Scientist: The target is a LytTR family DNA-binding domain-containing protein from Caulobacteraceae: MTRAAARPNCLTVASARGVERVPLCDILAVVGADDYVELRLRKGRRLLHAARLDRLEAELPSVFLRVHRSVIANLAHARGFEREDGRNRLLMDEGLPLPISRSRVSAVRDALDDRAVVEPAST

The starting nanobody, numbered sequentially along its chain: QVQLQESGGGLVQAGGSLRLSCAASGRIDSINAMGWFRQAPGKEREFVATIRWSKGITYYTDSVKGRFTISRDNAKNTVYLQMNSLKPDDTAVYYCAAGHFVRGPRLEEKDVLYWGQGTQVTVSS

The two are predicted to dock like this:
């Protein structure tokens, strides 16, 4: 792997067959487990990445928001959130639901409300 | 996916004015801010101005305060940069940027999700 400059719209994920540059826009969520994360990609694709969630949180653009102790959501793919039975879930493209920790609800709501609004005509 | 289309660059004499435009299309609900960066020959790209979309809050780099004004037209999903009292030091390629930031007063380069192709502004003495 040779990289001349660090201007990535991609996350670099190494595998046995080489390096895959995953476009950030394809990542819906990052789900952490111990020393690995699972990238939830568009079209239902999943990809393991040997990284810690807190390190990715610091490196990724802030549109990737920590919504749960084990989940970072890409808010560019968020459609809204719902409250049901005292539980808060972030609604994502492609029907992917993500949990939101109670302590993070206000930050998530603020981030969603701050987005550009063309029309509230999405149904 | 958001597409950005810039216009309005050109050649102008020192003291003159230009207005840059940047129209956004596509999934604009994926961003919360637009702005402008610029890159002069031989220098790194630097921040110029940001506007937060929903609240219209603006932020400028010190060297352009009082001379440049960023504004938006929500109906057209377009951001403008009005540049007055131009100086030769303002000569650069100006890039429209769109992204989403949560912390701090402005869109940082790392938070930019989409870039325009750039438009040249040249200020002659």
């Amino acid at each position: 792997m040779t990289r001349a400059a660090a201007r990535p719209n991609c996350l670099t994920v190494a595998s046995a067959r080489g390096v895959e540059r995953v476009p950030l826009c394809d990542i819906l969520a990052v789900v952490g487990a111990d020393d690995y994360v699972e990238l939830r990609l568009r079209k239902g694709r999943r990809l393991l990445h040997a990284a810690r969630l807190d390190r990715l949180e610091a490196e990724l653009p802030s549109v990737f928001l920590r919504v749960h102790r084990s989940v970072i959501a890409n808010l560019a793919h968020a459609r809204g959130f719902e409250r049901e039975d005292g539980r808060n879930r972030l609604l994502m493209d492609e029907g992917l639901p993500l949990p939101i920790s109670r302590s993070r609800v206000s930050a998530v709501r603020d981030a969603l409300d701050d987005r550009a609004v063309v029309e509230p005509a999405s149904t | 996916q958001v597409q950005l289309q810039e216009s309005g660059g050109g050649l102008v004499q020192a003291g003159g004015s230009l207005r840059l435009s940047c129209a956004a299309s596509g999934r604009i609900d994926s961003i919360n801010a637009m702005g402008w960066f610029r890159q002069a020959p031989g220098k790194e790209r630097e921040f110029v101005a940001t506007i937060r979309w929903s609240k219209g809050i603006t932020y400028y780099t010190d060297s352009v305060k009082g001379r440049f004004t960023i504004s938006r037209d929500n109906a057209k999903n377009t951001v403008y940069l009005q540049m007055n009292s131009l100086k030769p030091d303002d000569t650069a390629v100006y890039y429209c940027a769109a992204g989403h930031f949560v912390r701090g007063p402005r869109l940082e380069e790392k938070d930019v999700l989409y870039w325009g192709q750039g438009t040249q502004v040249t200020v002659s003495s």

All structures and binding effects here are predicted by computation rather than measured.

What happens with R52I+L113V?

Colleague: The binder's R52, in CDR2, forms a salt bridge with target D114, and its L113, in CDR3, rests against target V63. The variant underperforms the starting design in silico and has no reliable pose. Losing the charge pair is a plausible cause, though the shorter valine may contribute.

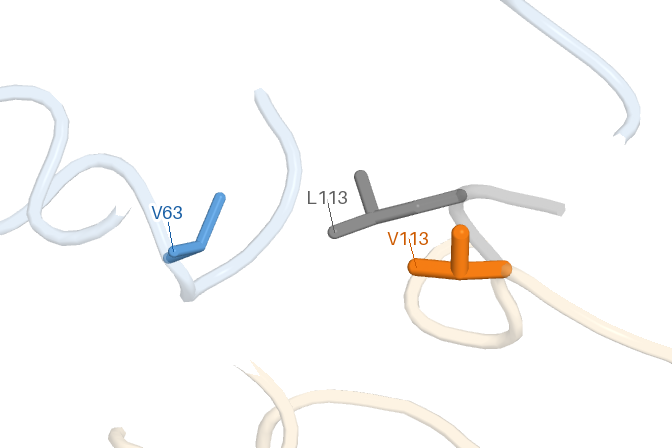
L113V beside target V63, with the old side chain gray, the new one orange and target residues blue. The close-ups each come from a single predicted structure, whose polar contacts are dashed; some don't hold up in repeat predictions, and the text doesn't count them.

Scientist: Back on the starting design, what about H100W?

Colleague: H100 in CDR3 touches target V63, L75 and R115, and its backbone hydrogen-bonds to target S62. Tryptophan outperforms it in silico, making this variant the current lead. W100 loses that bond but keeps the other contacts and reaches target A111, so the larger ring probably fills this mostly nonpolar patch better. Elsewhere, binder D29 trades its backbone hydrogen bond to target R115 for packing and a salt bridge, and binder S54 loses its bond to the backbone of target D114.

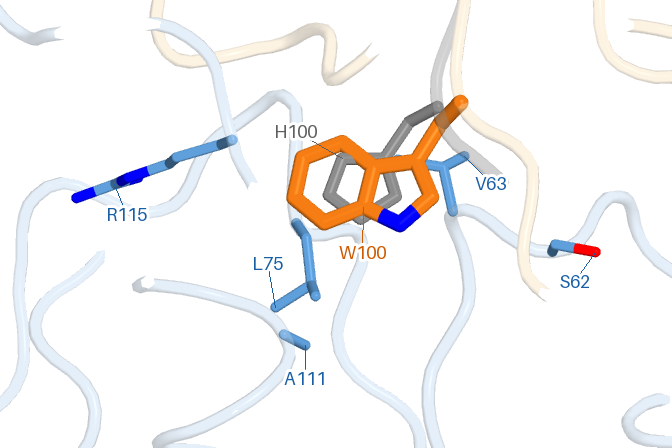
H100W among target S62, V63, L75, A111 and R115.

Scientist: And adding S30N+S54H?

Colleague: S30 in CDR1 lies against target A76, while S54 in CDR2 contacts and hydrogen-bonds to target D114. This variant underperforms the current lead by a wide margin in silico. No convincing pose emerges; either larger side chain may be too bulky for its site.

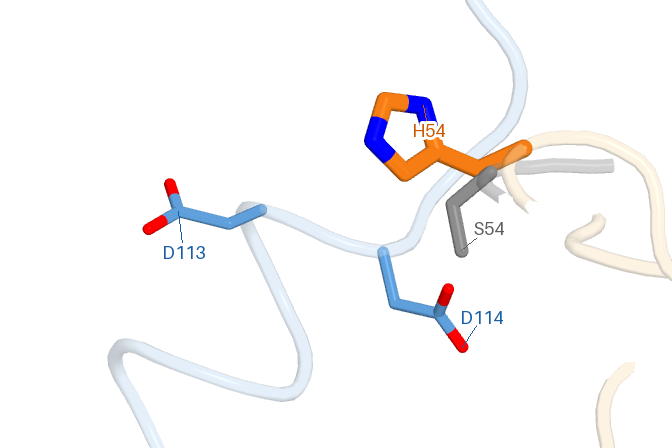
S54H near target D113 and D114.

Scientist: How does I31S+S54G fare?

Colleague: I31 in CDR1 pairs backbone to backbone with target A116, and binder S54 bonds to target D114. In silico, the variant greatly underperforms, and its placement is uncertain. Glycine removes the bonding hydroxyl, and serine might hold the CDR1 backbone less firmly than isoleucine, but the effects cannot be separated.

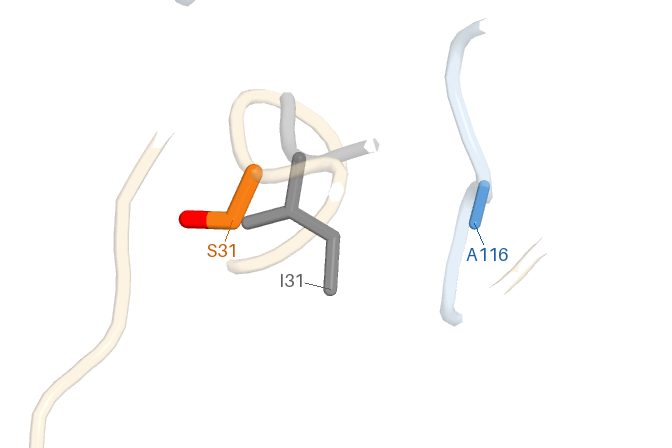
I31S beside target A116.

Scientist: What about S54Y+K110V?

Colleague: Besides that same serine, this replaces K110 in CDR3, which only grazes target N9, P61 and S62. It underperforms heavily in silico, without a dependable pose. Every variant replacing S54 suffers, suggesting that target D114 favors a small hydroxyl partner, although each carries a second substitution.

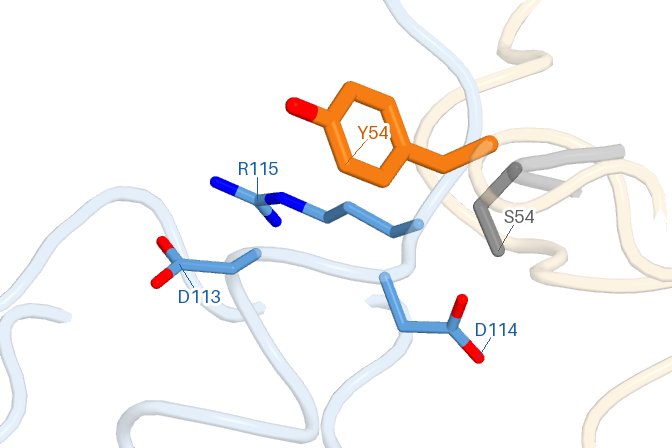
S54Y near target D113, D114 and R115.

Scientist: What does D29S+P105N do?

Colleague: D29 in CDR1 touches target R115 and V118 and forms a salt bridge with the arginine; P105 in CDR3 has no lasting target contact. The pair outperforms in silico and becomes the current lead. S29 only brushes target R115 and A116, and N105 makes no steady contact. An unfavorable approach between binder R27 and target R79, both positive, disappears. That may help, but the contacts at the substituted positions don't explain the gain.

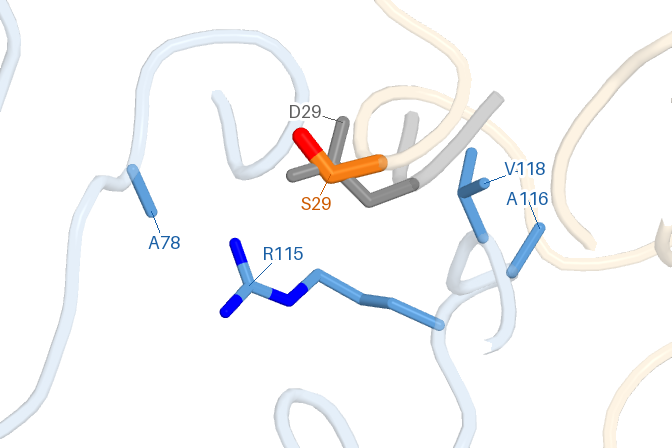
D29S with target A78, R115, A116 and V118.

Scientist: And I57T+V102N on top of that?

Colleague: I57 in CDR2 makes no steady contact, and V102 in CDR3 skims target S62. This variant outperforms the current lead in silico and replaces it. N102 hydrogen-bonds to the backbone of target S62, while T57 remains uninvolved. Binder I28 also gains packing against target V117 and V118, and binder W100 against target S62. An amide satisfying an exposed backbone group is the likely benefit, though T57 could contribute indirectly.

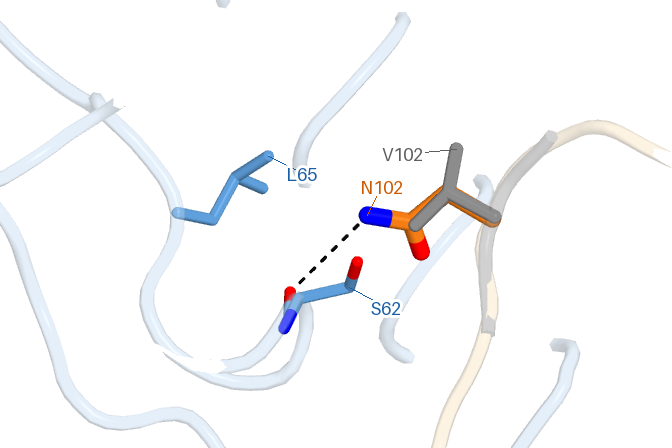
V102N near target S62 and L65.

Scientist: How about I28P+V112I?

Colleague: I28 in CDR1 lies along target A116, V117 and V118, and the backbone of V112 in CDR3 hydrogen-bonds to target N9. The result underperforms sharply in silico. P28 retains only target A116, I112 hardly reaches target N9, and binder R27 loses its bond to the backbone of target A78. New contacts from binder S54 to the target D114 backbone and binder L113 to target P61 apparently cannot compensate. Proline may also distort the loop.

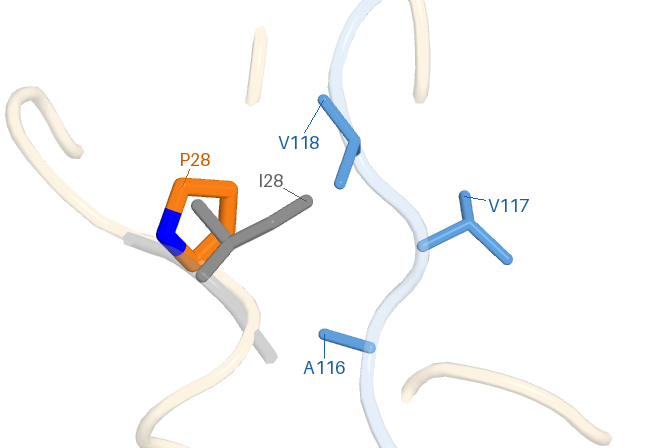
I28P alongside target A116, V117 and V118.

Scientist: What comes of S29A+I31V?

Colleague: In the current lead, binder S29 rests against target R115, and binder I31 has its backbone bond to target A116. The variant underperforms in silico. Both interactions survive, so the contacts leave the decline unexplained.

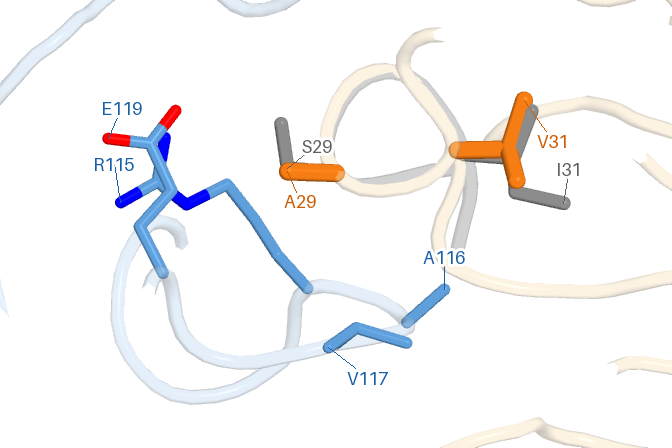
S29A+I31V with target R115, A116, V117 and E119.

Scientist: And N32I alone?

Colleague: N32 in CDR1 sits against target D114 and hydrogen-bonds to it. Isoleucine underperforms severely in silico, leaving no trustworthy pose. Its side chain cannot donate a hydrogen bond, so it probably deprives the carboxylate of an important polar partner.

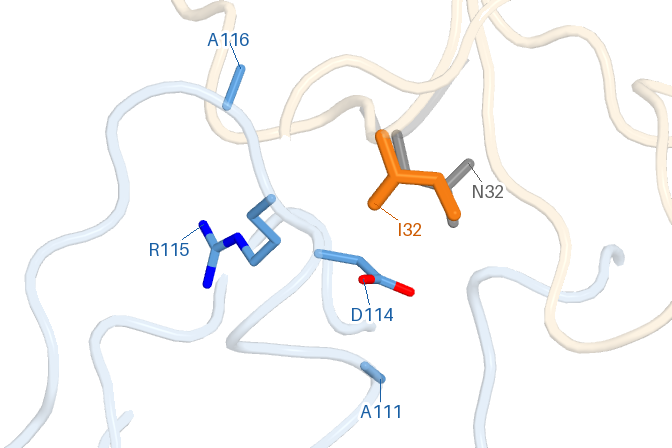
N32I among target A111, D114, R115 and A116.

Scientist: What happens with D111S+V112I in CDR3?

Colleague: Binder D111 hydrogen-bonds to both the backbone and side chain of target S62, and the binder's V112 backbone bonds to target N9. In silico, this pair underperforms by a large margin. S111 loses steady contact, I112 merely grazes target N9, and binder N102 loses its bond to target S62 too. Serine may be too short to sustain that network, but V112I appears in both variants that lose the N9 bond and may share responsibility.

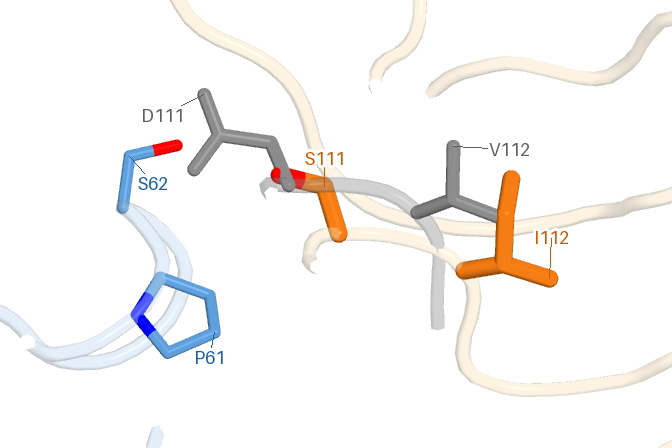
D111S+V112I near target P61 and S62.

Scientist: How does S30Y+I31V compare?

Colleague: Binder S30 touches target A76, next to the backbone pairing of binder I31 with target A116. The variant greatly underperforms the current lead in silico. V31 keeps the pairing and Y30 reaches target A76, R115 and V117, but the binder shifts. Its R27 loses the hydrogen bonds to target A76 and A78 and the salt bridge with target D93. The bulky ring probably gains its contacts by displacing more valuable ones, though it is not tested alone.

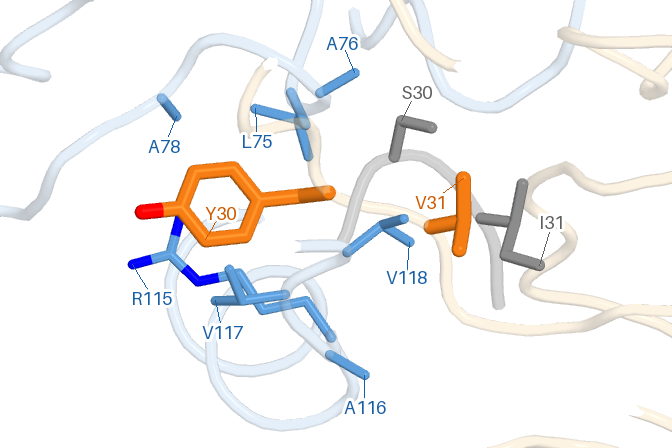
S30Y+I31V with target L75, A76, A78 and R115 through V118.

Scientist: What about R27K+N32Y?

Colleague: R27 in CDR1 makes those bonds to target A76, A78 and D93 and leans on target H77; binder N32 bonds to target D114. Together the substitutions underperform drastically in silico, and the binder cannot be placed with confidence. Lysine keeps the charge but lacks arginine's spread of hydrogen-bond donors, while tyrosine may crowd target D114. Either could be responsible.

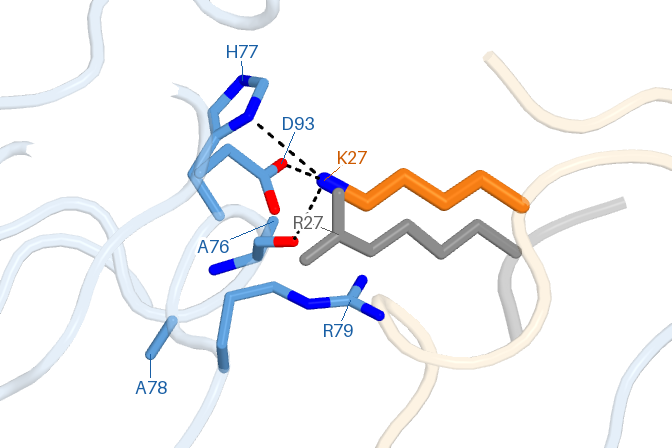
R27K with target A76, H77, A78, R79 and D93.

Scientist: And L113M?

Colleague: Binder L113 contacts target V63. Methionine performs about equally in silico, so the current lead keeps leucine. M113 touches the same valine, suggesting that a similarly sized nonpolar side chain serves as well.

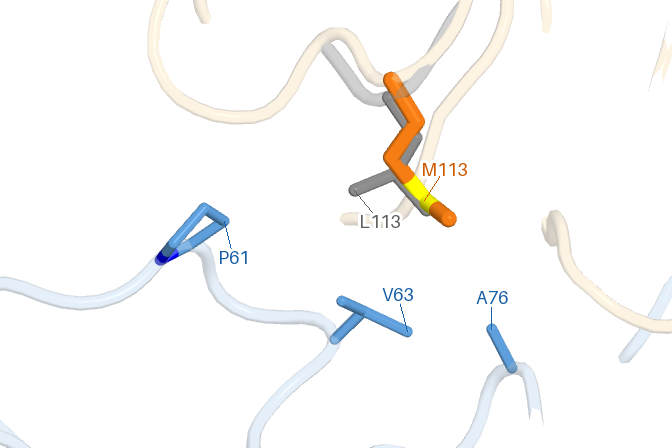
L113M near target P61, V63 and A76.

Scientist: What does S29L do?

Colleague: Binder S29 lies against target R115. Leucine there underperforms heavily in silico. It contacts target V117 instead, the pose moves, and binder R27 loses its bonds to target A76, A78 and D93. Binder I31, K110 and L113 gain contacts with target V118, L60 and P61, respectively, but these seem a poor exchange. Since the alanine-containing variant also falls short, this position may prefer a side chain both small and polar.

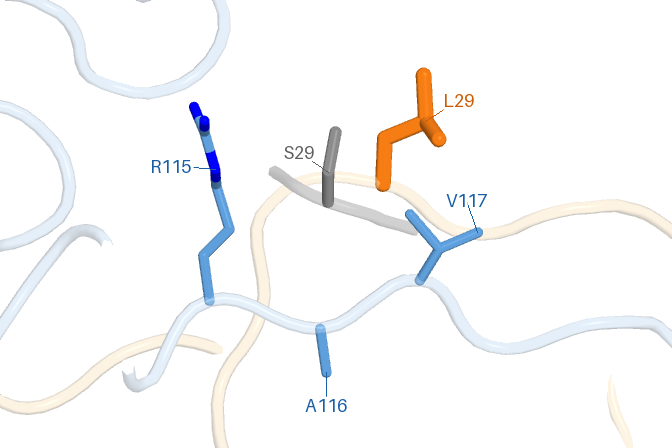
S29L beside target R115, A116 and V117.

Scientist: And R27I?

Colleague: Binder R27 bonds to the backbones of target A76 and A78, touches H77 and pairs with D93. This variant underperforms by a wide margin in silico. I27 has no lasting target contact, presumably because it lacks the reach, charge and donors that this site calls for.

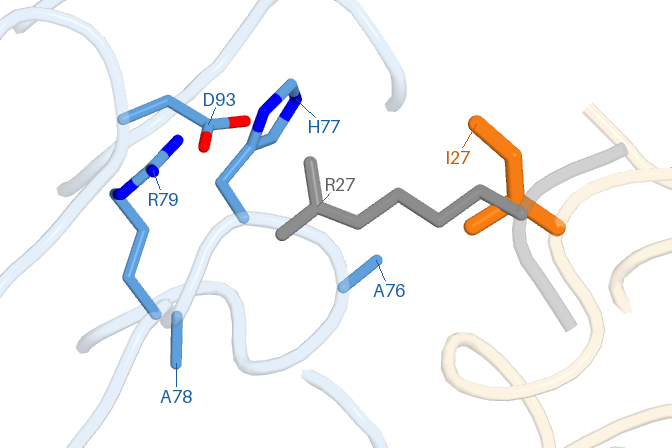
R27I with target A76, H77, A78, R79 and D93.

Scientist: Which design comes out best overall?

Colleague: The one carrying D29S+I57T+H100W+V102N+P105N. It far outperforms the starting design in silico, with moderate confidence in its predicted interface.

Its sequence is: QVQLQESGGGLVQAGGSLRLSCAASGRISSINAMGWFRQAPGKEREFVATIRWSKGTTYYTDSVKGRFTISRDNAKNTVYLQMNSLKPDDTAVYYCAAGWFNRGNRLEEKDVLYWGQGTQVTVSS

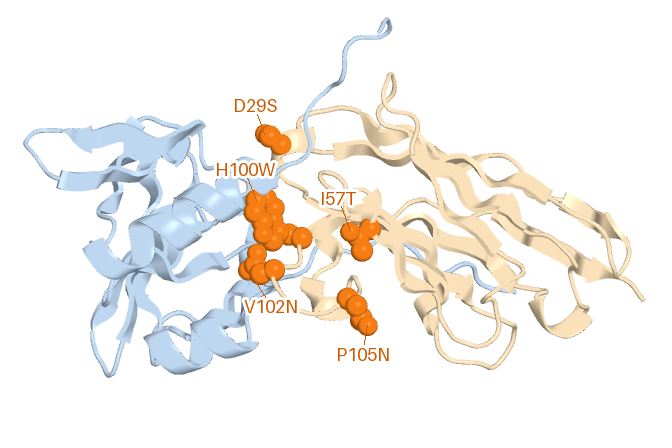
The final complex, with the target pale blue, the binder pale orange and side chains that differ from the start as orange spheres.

Scientist: So what does this target want from a binder?

Colleague: The predictions favor polar anchors around a large aromatic residue. Arginine at binder position 27 engages target D93 and the backbone of A76 and A78. Target D114 is best served by the binder's N32 amide, R52 positive charge and small S54 hydroxyl, while target S62 takes hydrogen bonds from binder N102 and D111. Binder W100 covers target V63, L75, A111 and R115. Single substitutions support R27, N32 and W100 directly; the other anchors are inferred from paired changes.

The predictions also favor isoleucines at binder positions 28 and 31, along target A116 to V118, and leucine or methionine at binder position 113. They argue against replacing polar anchors with nonpolar side chains, and against bulk in place of the binder's S29 and S30, where added contacts come with a shifted pose and the loss of R27's bonds.